An isoleucine in a loop of the target, a cohesin domain-containing protein from Burkholderiales, offered a binder both a hydrophobic side chain to lean against and a backbone to pair with. The binder here was a miniprotein of 76 residues. Nothing was measured at the bench: all structures and all effects on binding came from computation.

The target sequence was: MPAAAPAPMPVAAPAAAVAAGGAASVAAAPRKLPLGVQGVAPAGVTVRVKGIELGGDATVLDVSISFANRITNSTMLALADTFLEDEGGARLHIKRPADNRDITIREGDTLDGQLVFLGSVAPTARKLRLVFNDGNEGDNIVAPGLVMELPLS

The starting binder was: NNESEETYDLSRNPEEIKEEILREMDENGVSEEDKKIFEKIFDNLVKFRVYNPFKFRLDGFTFDIDDGQIRVIVRN

Folding the sequences together gives this model.
């Protein structure tokens, strides 16, 4: 039998122990970052990402989304695959709300709220791509494609 | 009143419905640009089986999707 479990990590070294204690507190609480990123799709959608909450089980974007065009009374921002993607290609897919599964935005309304993505962002990630309706063009007035860069550092 | 209304069940052959609507649009003088826009919208609605209420307007035509049907309203 392998004799002992590995020695306790000396991550409890004095500065690391204080950081580990602080890290344990930070790990228990989600990290919140303010953002000021705006994206516009030609189909008449403006997405403002105001902040991101980096949690252990979920990643939450604080958003303000508006929509207007002369042709349709609404559009759907998550009809096709919608996710956050890091530099390594890891994807966190949108959690589809039961009351608005496709993230429908109506003309004249502003959606102020949260978009929830399943999973946690790797601690080494320095930026994310927010992808709405992957594969669609930005002038698709039913389900506009939009890619936004979100800096984490 | 110079309005006509037709309703199509989206469970029917979508190409048949699309051709019928395009023919009516052409007969009412709708531009080629607007007919192309209609085709793109219609193809996406069919592809994604859009079940949410959805409405759009092109050049005197109003299209109202609900309950697996498309209502086509033409003001003459």
């Amino acid at each position: 039998m392998p004799a002992a479990a590995p020695a306790p990590m000396p991550v409890a070294a004095p500065a690391a122990a204080v950081a580990a204690g602080g890290a344990a507190s930070v790990a228990a609480a989600p990290r919140k970052l303010p953002l000021g990123v705006q994206g516009v799709a030609p189909a008449g959608v403006t997405v403002r990402v105001k902040g991101i909450e980096l949690g252990g089980d979920a990643t939450v974007l604080d958003v303000s989304i508006s929509f207007a065009n002369r042709i349709t009374n609404s559009t759907m921002l998550a009809l096709a695959d919608t996710f956050l993607e890091d530099e390594g290609g890891a994807r966190l897919h949108i959690k589809r709300p039961a009351d608005n599964r496709d993230i429908t935005i109506r003309e004249g309304d502003t959606l102020d709220g949260q978009l929830v993505f399943l999973g946690s962002v790797a601690p080494t990630a320095r930026k994310l791509r927010l992808v709405f309706n992957d594969g669609n063009e930005g002038d698709n007035i039913v389900a506009p494609g939009l890619v936004m860069e979100l800096p984490l550092s | 009143n110079n309005e006509s209304e037709e309703t199509y069940d989206l469970s029917r052959n979508p190409e048949e419905i699309k051709e019928e609507i395009l023919r009516e649009m052409d007969e009412n003088g709708v531009s080629e640009e607007d007919k192309k826009i209609f085709e793109k919208i219609f193809d996406n609605l069919v592809k994604f089986r859009v079940y949410n209420p959805f409405k759009f307007r092109l050049d005197g035509f109003t299209f109202d999707i609900d309950d697996g049907q498309i209502r086509v309203i033409v003001r003459n």

In the starting model, the binder's second strand ran along that isoleucine, Ile71, and its neighbours. Binder Arg57 and Lys55 made backbone hydrogen bonds with target Ile71 and Asn73, respectively, while binder Phe54, Phe56 and Leu58 supplied nonpolar packing. The binder's second helix covered target Leu79, Ala80 and the loop from Asn140 to Val142. Each step was compared with the baseline, the best design up to that point.

Step 1 combined p.Phe54Val and p.Arg57Phe in the second strand, and predicted affinity fell sharply. Phe54 had rested against target Thr72 and Met76, and Arg57 had paired with Ile71, but the variant could not be placed reliably on the target. Neither substitution could be blamed individually.

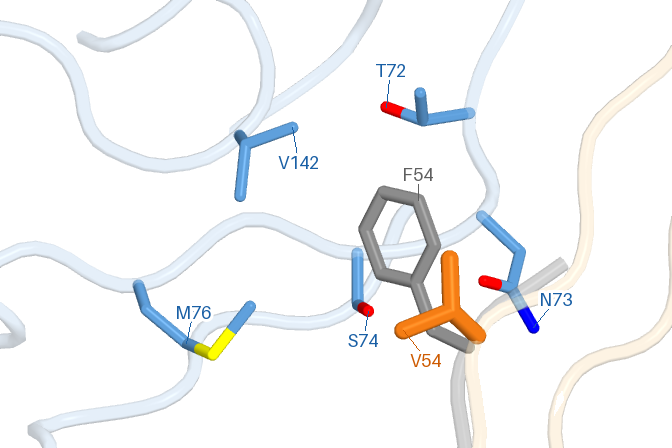
The p.Phe54Val variant is laid onto the earlier pose near target Thr72 and Met76, with the old side chain gray, the new one orange and target residues blue. In every panel, a dashed line is a polar contact in that particular model; the discussion ignores those that don't recur across predictions.

Step 2, p.Lys55Met in the same strand, left predicted affinity about level and was not kept. Methionine preserved lysine's backbone hydrogen bonds and packing with target Asn73, suggesting that this position worked mainly through its main chain.

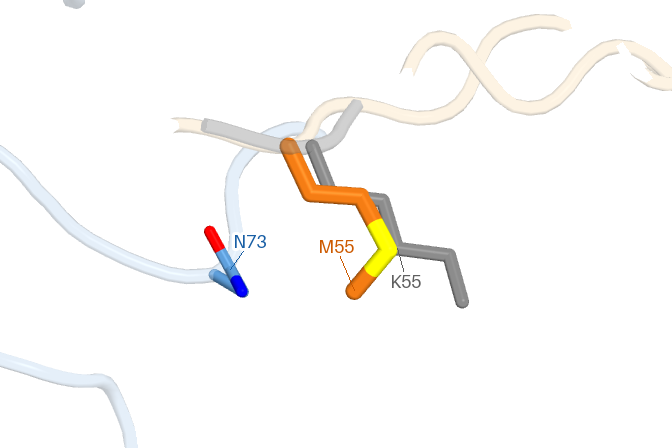
The p.Lys55Met substitution is shown beside target Asn73.

In step 3, p.Phe56Tyr was predicted to impair binding severely. The phenylalanine had lain against target Ile71 and Thr72; with tyrosine, no dependable binding arrangement emerged. The added hydroxyl may have been costly to bury against the isoleucine.

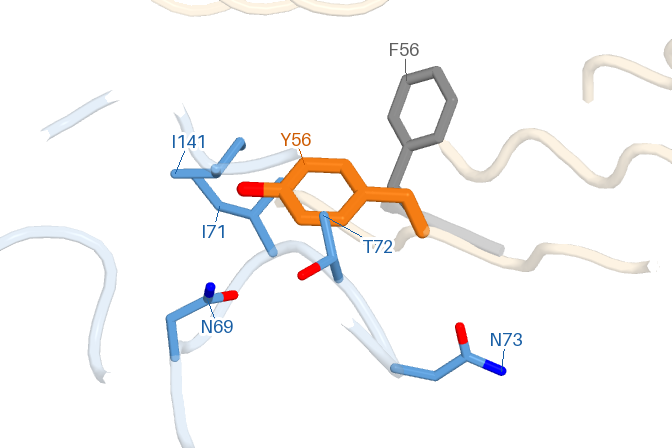
The p.Phe56Tyr variant is laid onto the earlier pose near target Ile71 and Thr72.

Step 4 paired p.Phe54Tyr with p.Phe56His, and predicted affinity dropped steeply. The rings that had covered target Ile71, Thr72 and Met76 both became more polar, and the binder's placement grew uncertain. Their separate effects could not be read from this variant.

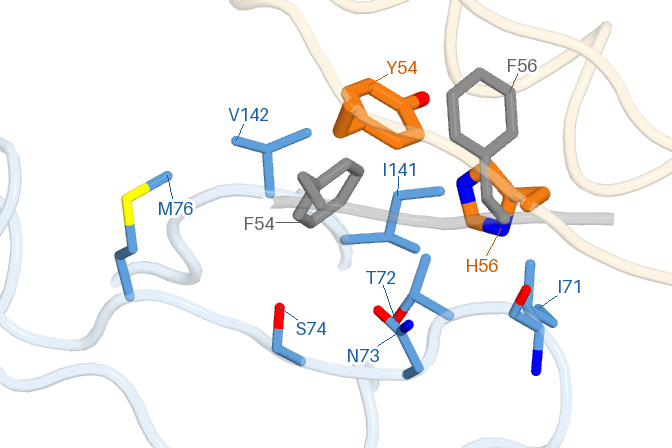
The p.Phe54Tyr and p.Phe56His substitutions appear with target Ile71, Thr72 and Met76.

With p.Phe54Trp and p.Phe56Tyr, step 5 was also predicted to impair binding greatly. The same aromatic contacts gave way to a poorly defined complex. Since Tyr56 alone had done as much, this said little about tryptophan at position 54.

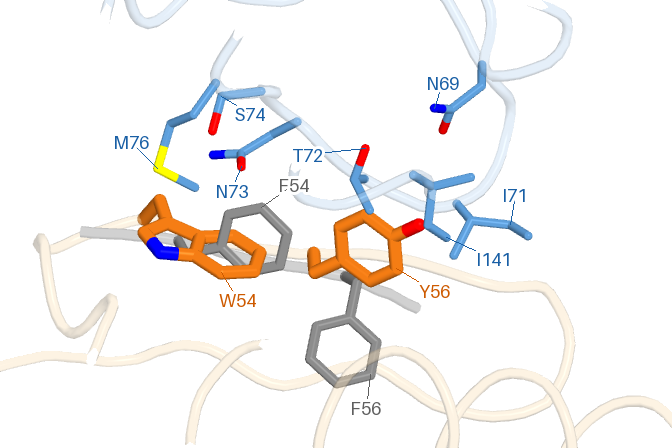
The variant carrying p.Phe54Trp and p.Phe56Tyr is laid onto the earlier pose near target Ile71, Thr72 and Met76.

Step 6 introduced p.Leu45Phe in the second helix and p.Phe56Leu in the strand, and predicted affinity fell far below the baseline. Leu45 had only grazed target Val142, whereas Phe56 had sat against Ile71 and Thr72. Without a trustworthy model of the new complex, the cause remained open.

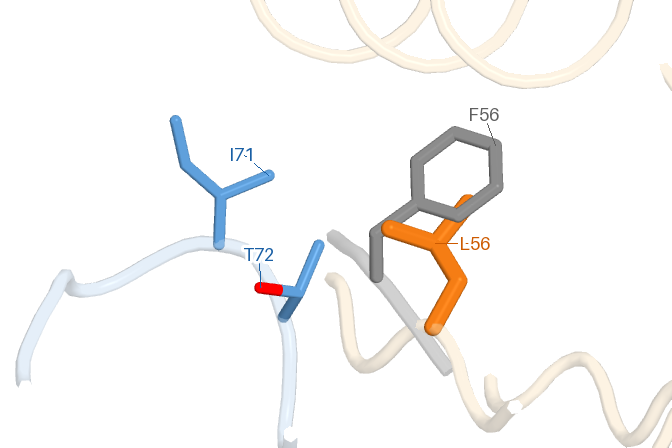
The p.Phe56Leu substitution is shown with target Ile71 and Thr72.

In step 7, p.Phe48Tyr in the second helix was predicted to improve binding greatly. The ring stayed against target Leu79 and Ala80, and its new hydroxyl formed a hydrogen bond with target Asn136. Reaching a polar partner at the edge of a nonpolar patch probably explained the gain, which came even though binder Lys55 stopped packing against Asn73. This variant became the baseline.

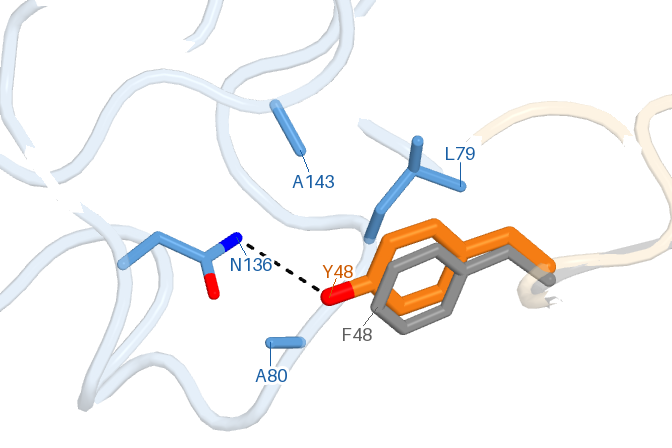
The p.Phe48Tyr substitution appears among target Leu79, Ala80, Asn136 and Ala143.

Step 8 added p.Phe54Tyr and p.Lys55Met, and predicted affinity rose. Tyr54 kept the contacts with target Thr72 and Met76 but gave up one that Phe54 had made with Val142 in the baseline. At binder position 55, backbone hydrogen bonding shifted from target Asn73 to Thr72. These changes did not clearly explain the gain, and neither substitution was tried alone on this baseline. Both were carried forward.

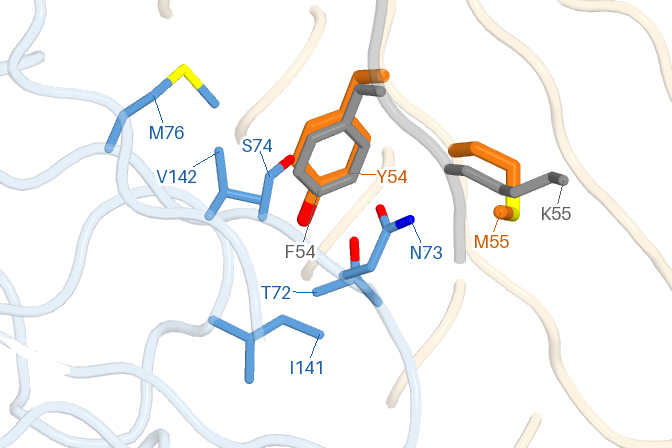
The p.Phe54Tyr and p.Lys55Met substitutions are shown near target Thr72, Asn73, Met76 and Val142.

Step 9, p.Ser4Thr in the binder's first strand, made no appreciable difference to predicted binding. Neither serine nor threonine had a lasting contact with the target, and the baseline kept serine.

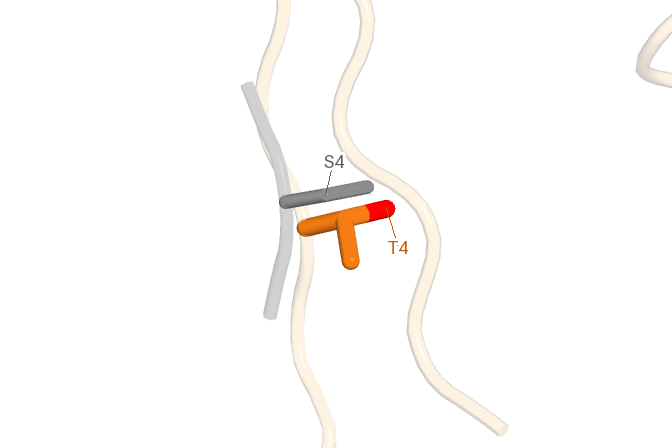
The p.Ser4Thr substitution is shown with no target residue close enough to draw.

When step 10 repeated p.Phe56Tyr on the current baseline, predicted affinity again fell sharply. This time the contacts could be read: tyrosine remained against target Thr72 but lost phenylalanine's packing with Ile71. That supported the inference that Ile71 preferred a wholly nonpolar partner here.

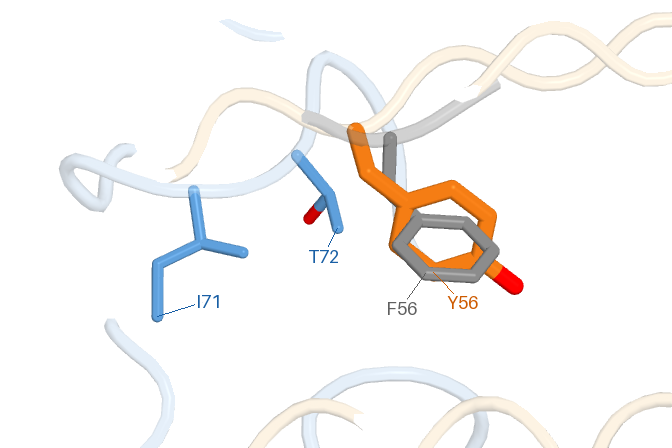
The p.Phe56Tyr substitution appears beside target Ile71 and Thr72.

In step 11, p.Pro53Gly in the second strand was predicted to improve binding. Proline had made no persistent contact, and glycine merely brushed target Ser74 and Arg106. Elsewhere, however, binder Tyr48 gained packing with target Ala143, and binder Val50, in the loop between helix and strand, reached Leu79. Removing proline's rigid ring may have let the neighbouring residues settle closer. Gly53 joined the baseline, in which Tyr54 also formed a hydrogen bond with target Thr72.

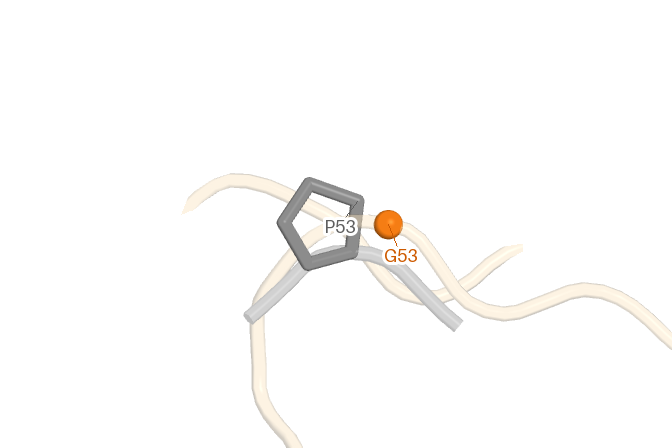
The p.Pro53Gly substitution is shown without target residues, none being near enough to draw.

Step 12 brought together p.Ile37Val in the second helix and p.Tyr54Trp, and predicted affinity held roughly steady. The shorter valine retained only a trace of the packing between Ile37 and target Ile71. Tryptophan kept contact with target Thr72 and Met76, extended to Ile141 and Val142, and hydrogen-bonded to Ser74 instead of Thr72. Meanwhile, binder Ile41, Val50 and Phe56 lost their packing with Val142, Leu79 and Ile71, respectively. Local gains seemed to be offset by losses elsewhere, and the pair was not adopted.

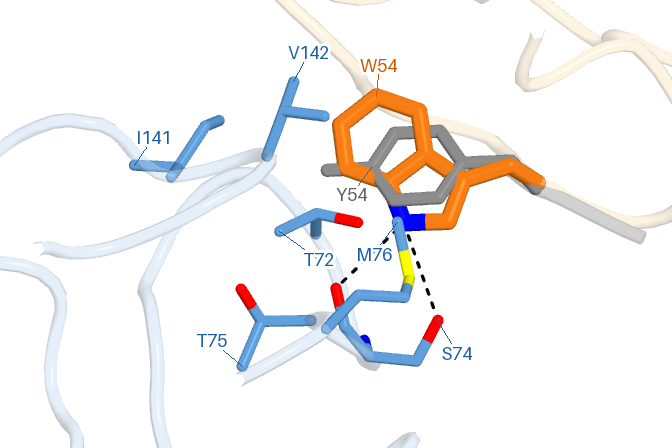
The p.Tyr54Trp substitution appears among target Thr72, Ser74, Met76, Ile141 and Val142.

Step 13 tested p.Leu45Phe alone, which was predicted to impair binding severely. Both side chains met target Val142, but binder Tyr48 lost its contact with Ala143. The loss in predicted affinity came even though binder Tyr54 gained packing with target Ser74 and Met55 formed backbone hydrogen bonds with Asn73. The bulkier ring may have displaced the helix, although the contacts alone did not account for so large an effect.

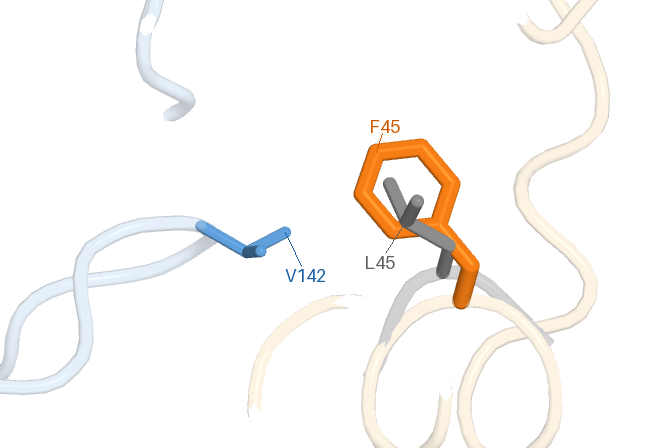
The p.Leu45Phe substitution is shown against target Val142.

With p.Phe56Leu alone in step 14, predicted affinity was essentially unchanged. Leucine covered target Ile71 and Thr72 as phenylalanine had, and binder Met55 gained backbone hydrogen bonds and packing with Asn73. Position 56 therefore appeared to need nonpolar bulk more than an aromatic ring. Together with step 13, this pointed to Phe45 as the likely cause of the fall in step 6. The baseline retained Phe56.

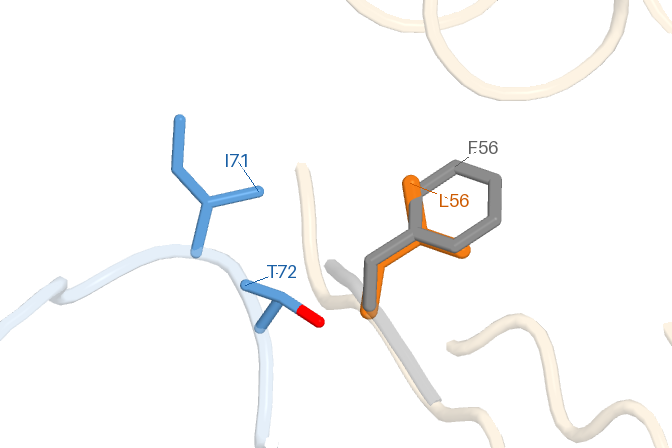
The p.Phe56Leu substitution appears next to target Ile71 and Thr72.

Step 15 combined p.Tyr48Gln with p.Phe56Trp and brought a large fall in predicted affinity. Tyr48 had engaged target Leu79, Ala80, Ala143 and Asn136, and Phe56 had covered Ile71 and Thr72; the variant found no convincing position. Losing the ring at 48, enlarging the one at 56, or both could have been responsible.

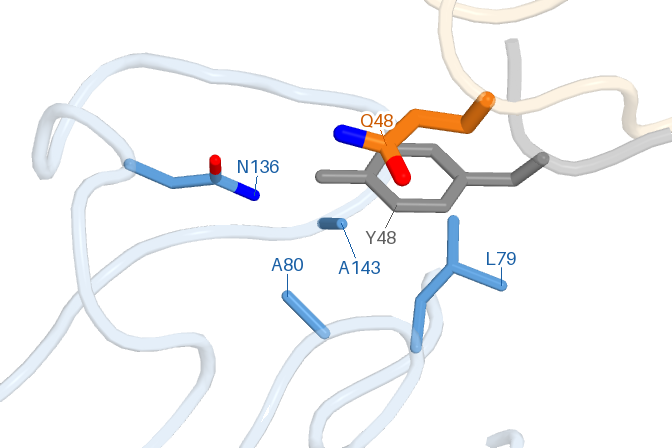
The p.Tyr48Gln substitution is shown with target Leu79, Ala80, Asn136 and Ala143.

In step 16, p.Tyr54Thr was predicted to impair binding. Tyrosine had hydrogen-bonded to target Thr72 and lain across Thr72 and Met76, whereas threonine only skimmed Met76. A hydroxyl on so short a side chain apparently could not replace the ring's reach.

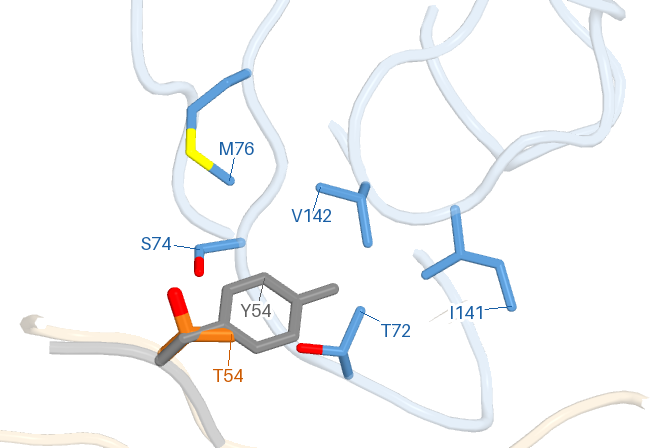
The p.Tyr54Thr substitution appears near target Thr72, Ser74 and Met76.

Step 17 tried p.Tyr54Asn, and predicted affinity likewise fell. Asparagine lost the hydrogen bond and made only glancing contact with target Thr72, Ser74 and Met76. Like threonine, it was probably too small and polar to cover the methionine well.

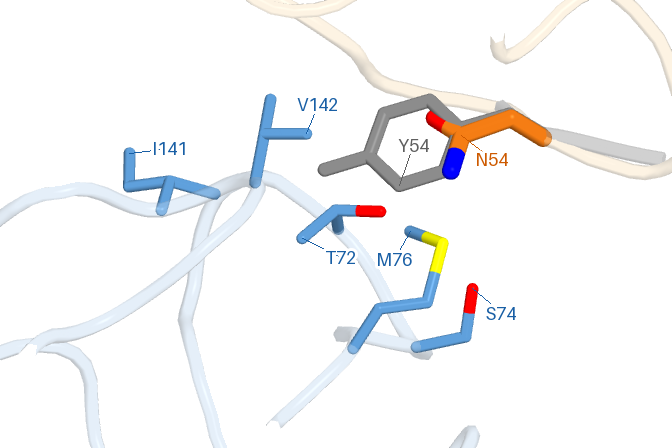
The p.Tyr54Asn substitution is shown near target Thr72, Ser74 and Met76.

Step 18, with p.Asn44Gln and p.Tyr48Leu in the second helix, was predicted to impair binding greatly. Asn44 had hydrogen-bonded to target Asn140 and rested on Val142, while Tyr48 had linked the Leu79 patch to Asn136. No reliable complex was obtained. Leucine lacked the hydroxyl and glutamine placed its amide farther out, but their contributions could not be separated.

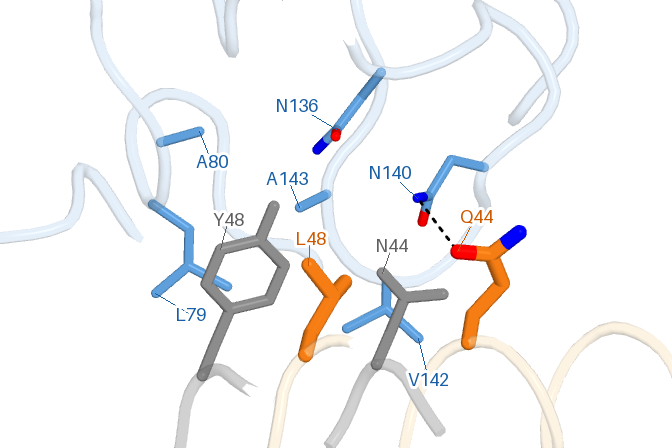
The p.Tyr48Leu and p.Asn44Gln substitutions appear with target Leu79, Asn136, Asn140 and Val142.

The best design overall was the baseline reached in step 11, carrying p.Phe48Tyr, p.Pro53Gly, p.Phe54Tyr and p.Lys55Met. Its interface was modelled with confidence, and it was predicted to bind far better than the starting binder.

Its sequence was: NNESEETYDLSRNPEEIKEEILREMDENGVSEEDKKIFEKIFDNLVKYRVYNGYMFRLDGFTFDIDDGQIRVIVRN

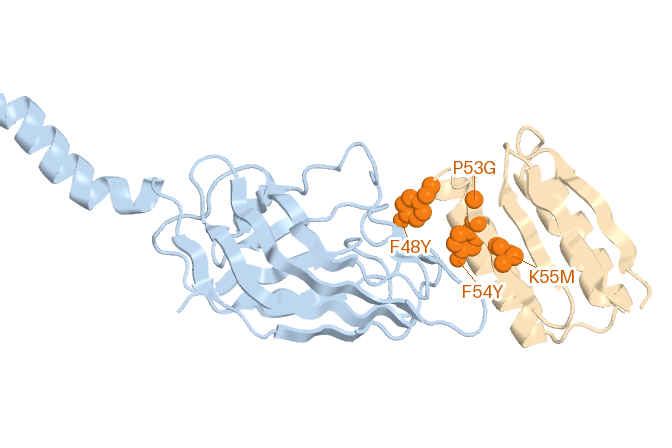
The whole final complex is shown with the target pale blue, the binder pale orange and the side chains that differ from the start as orange spheres.

Taken together, the predictions favored a binder that gripped this target with both a helix and a strand. On the helix, they favored tyrosine at 48, with its ring against target Leu79, Ala80 and Ala143 and its hydroxyl bonded to Asn136. Binder Asn44 supplied a hydrogen bond to target Asn140, while the binder's aliphatic side chains filled in around it: Ile37 on target Ile71, Ile41 and Leu45 on Val142, and the loop residue Val50 on Met76 and Leu79.

On the strand, the predictions favored glycine over proline at 53, a large aromatic residue such as tyrosine at 54 to cover target Thr72 and Met76, and a nonpolar phenylalanine or leucine at 56, which shared target Ile71 with binder Leu58. Positions 55 and 57 contributed mainly backbone hydrogen bonds. The choices to avoid, by these predictions, were phenylalanine at 45, small polar residues at 54 and tyrosine at 56; removing the ring at 48 also looked risky, though it was only tried alongside other substitutions.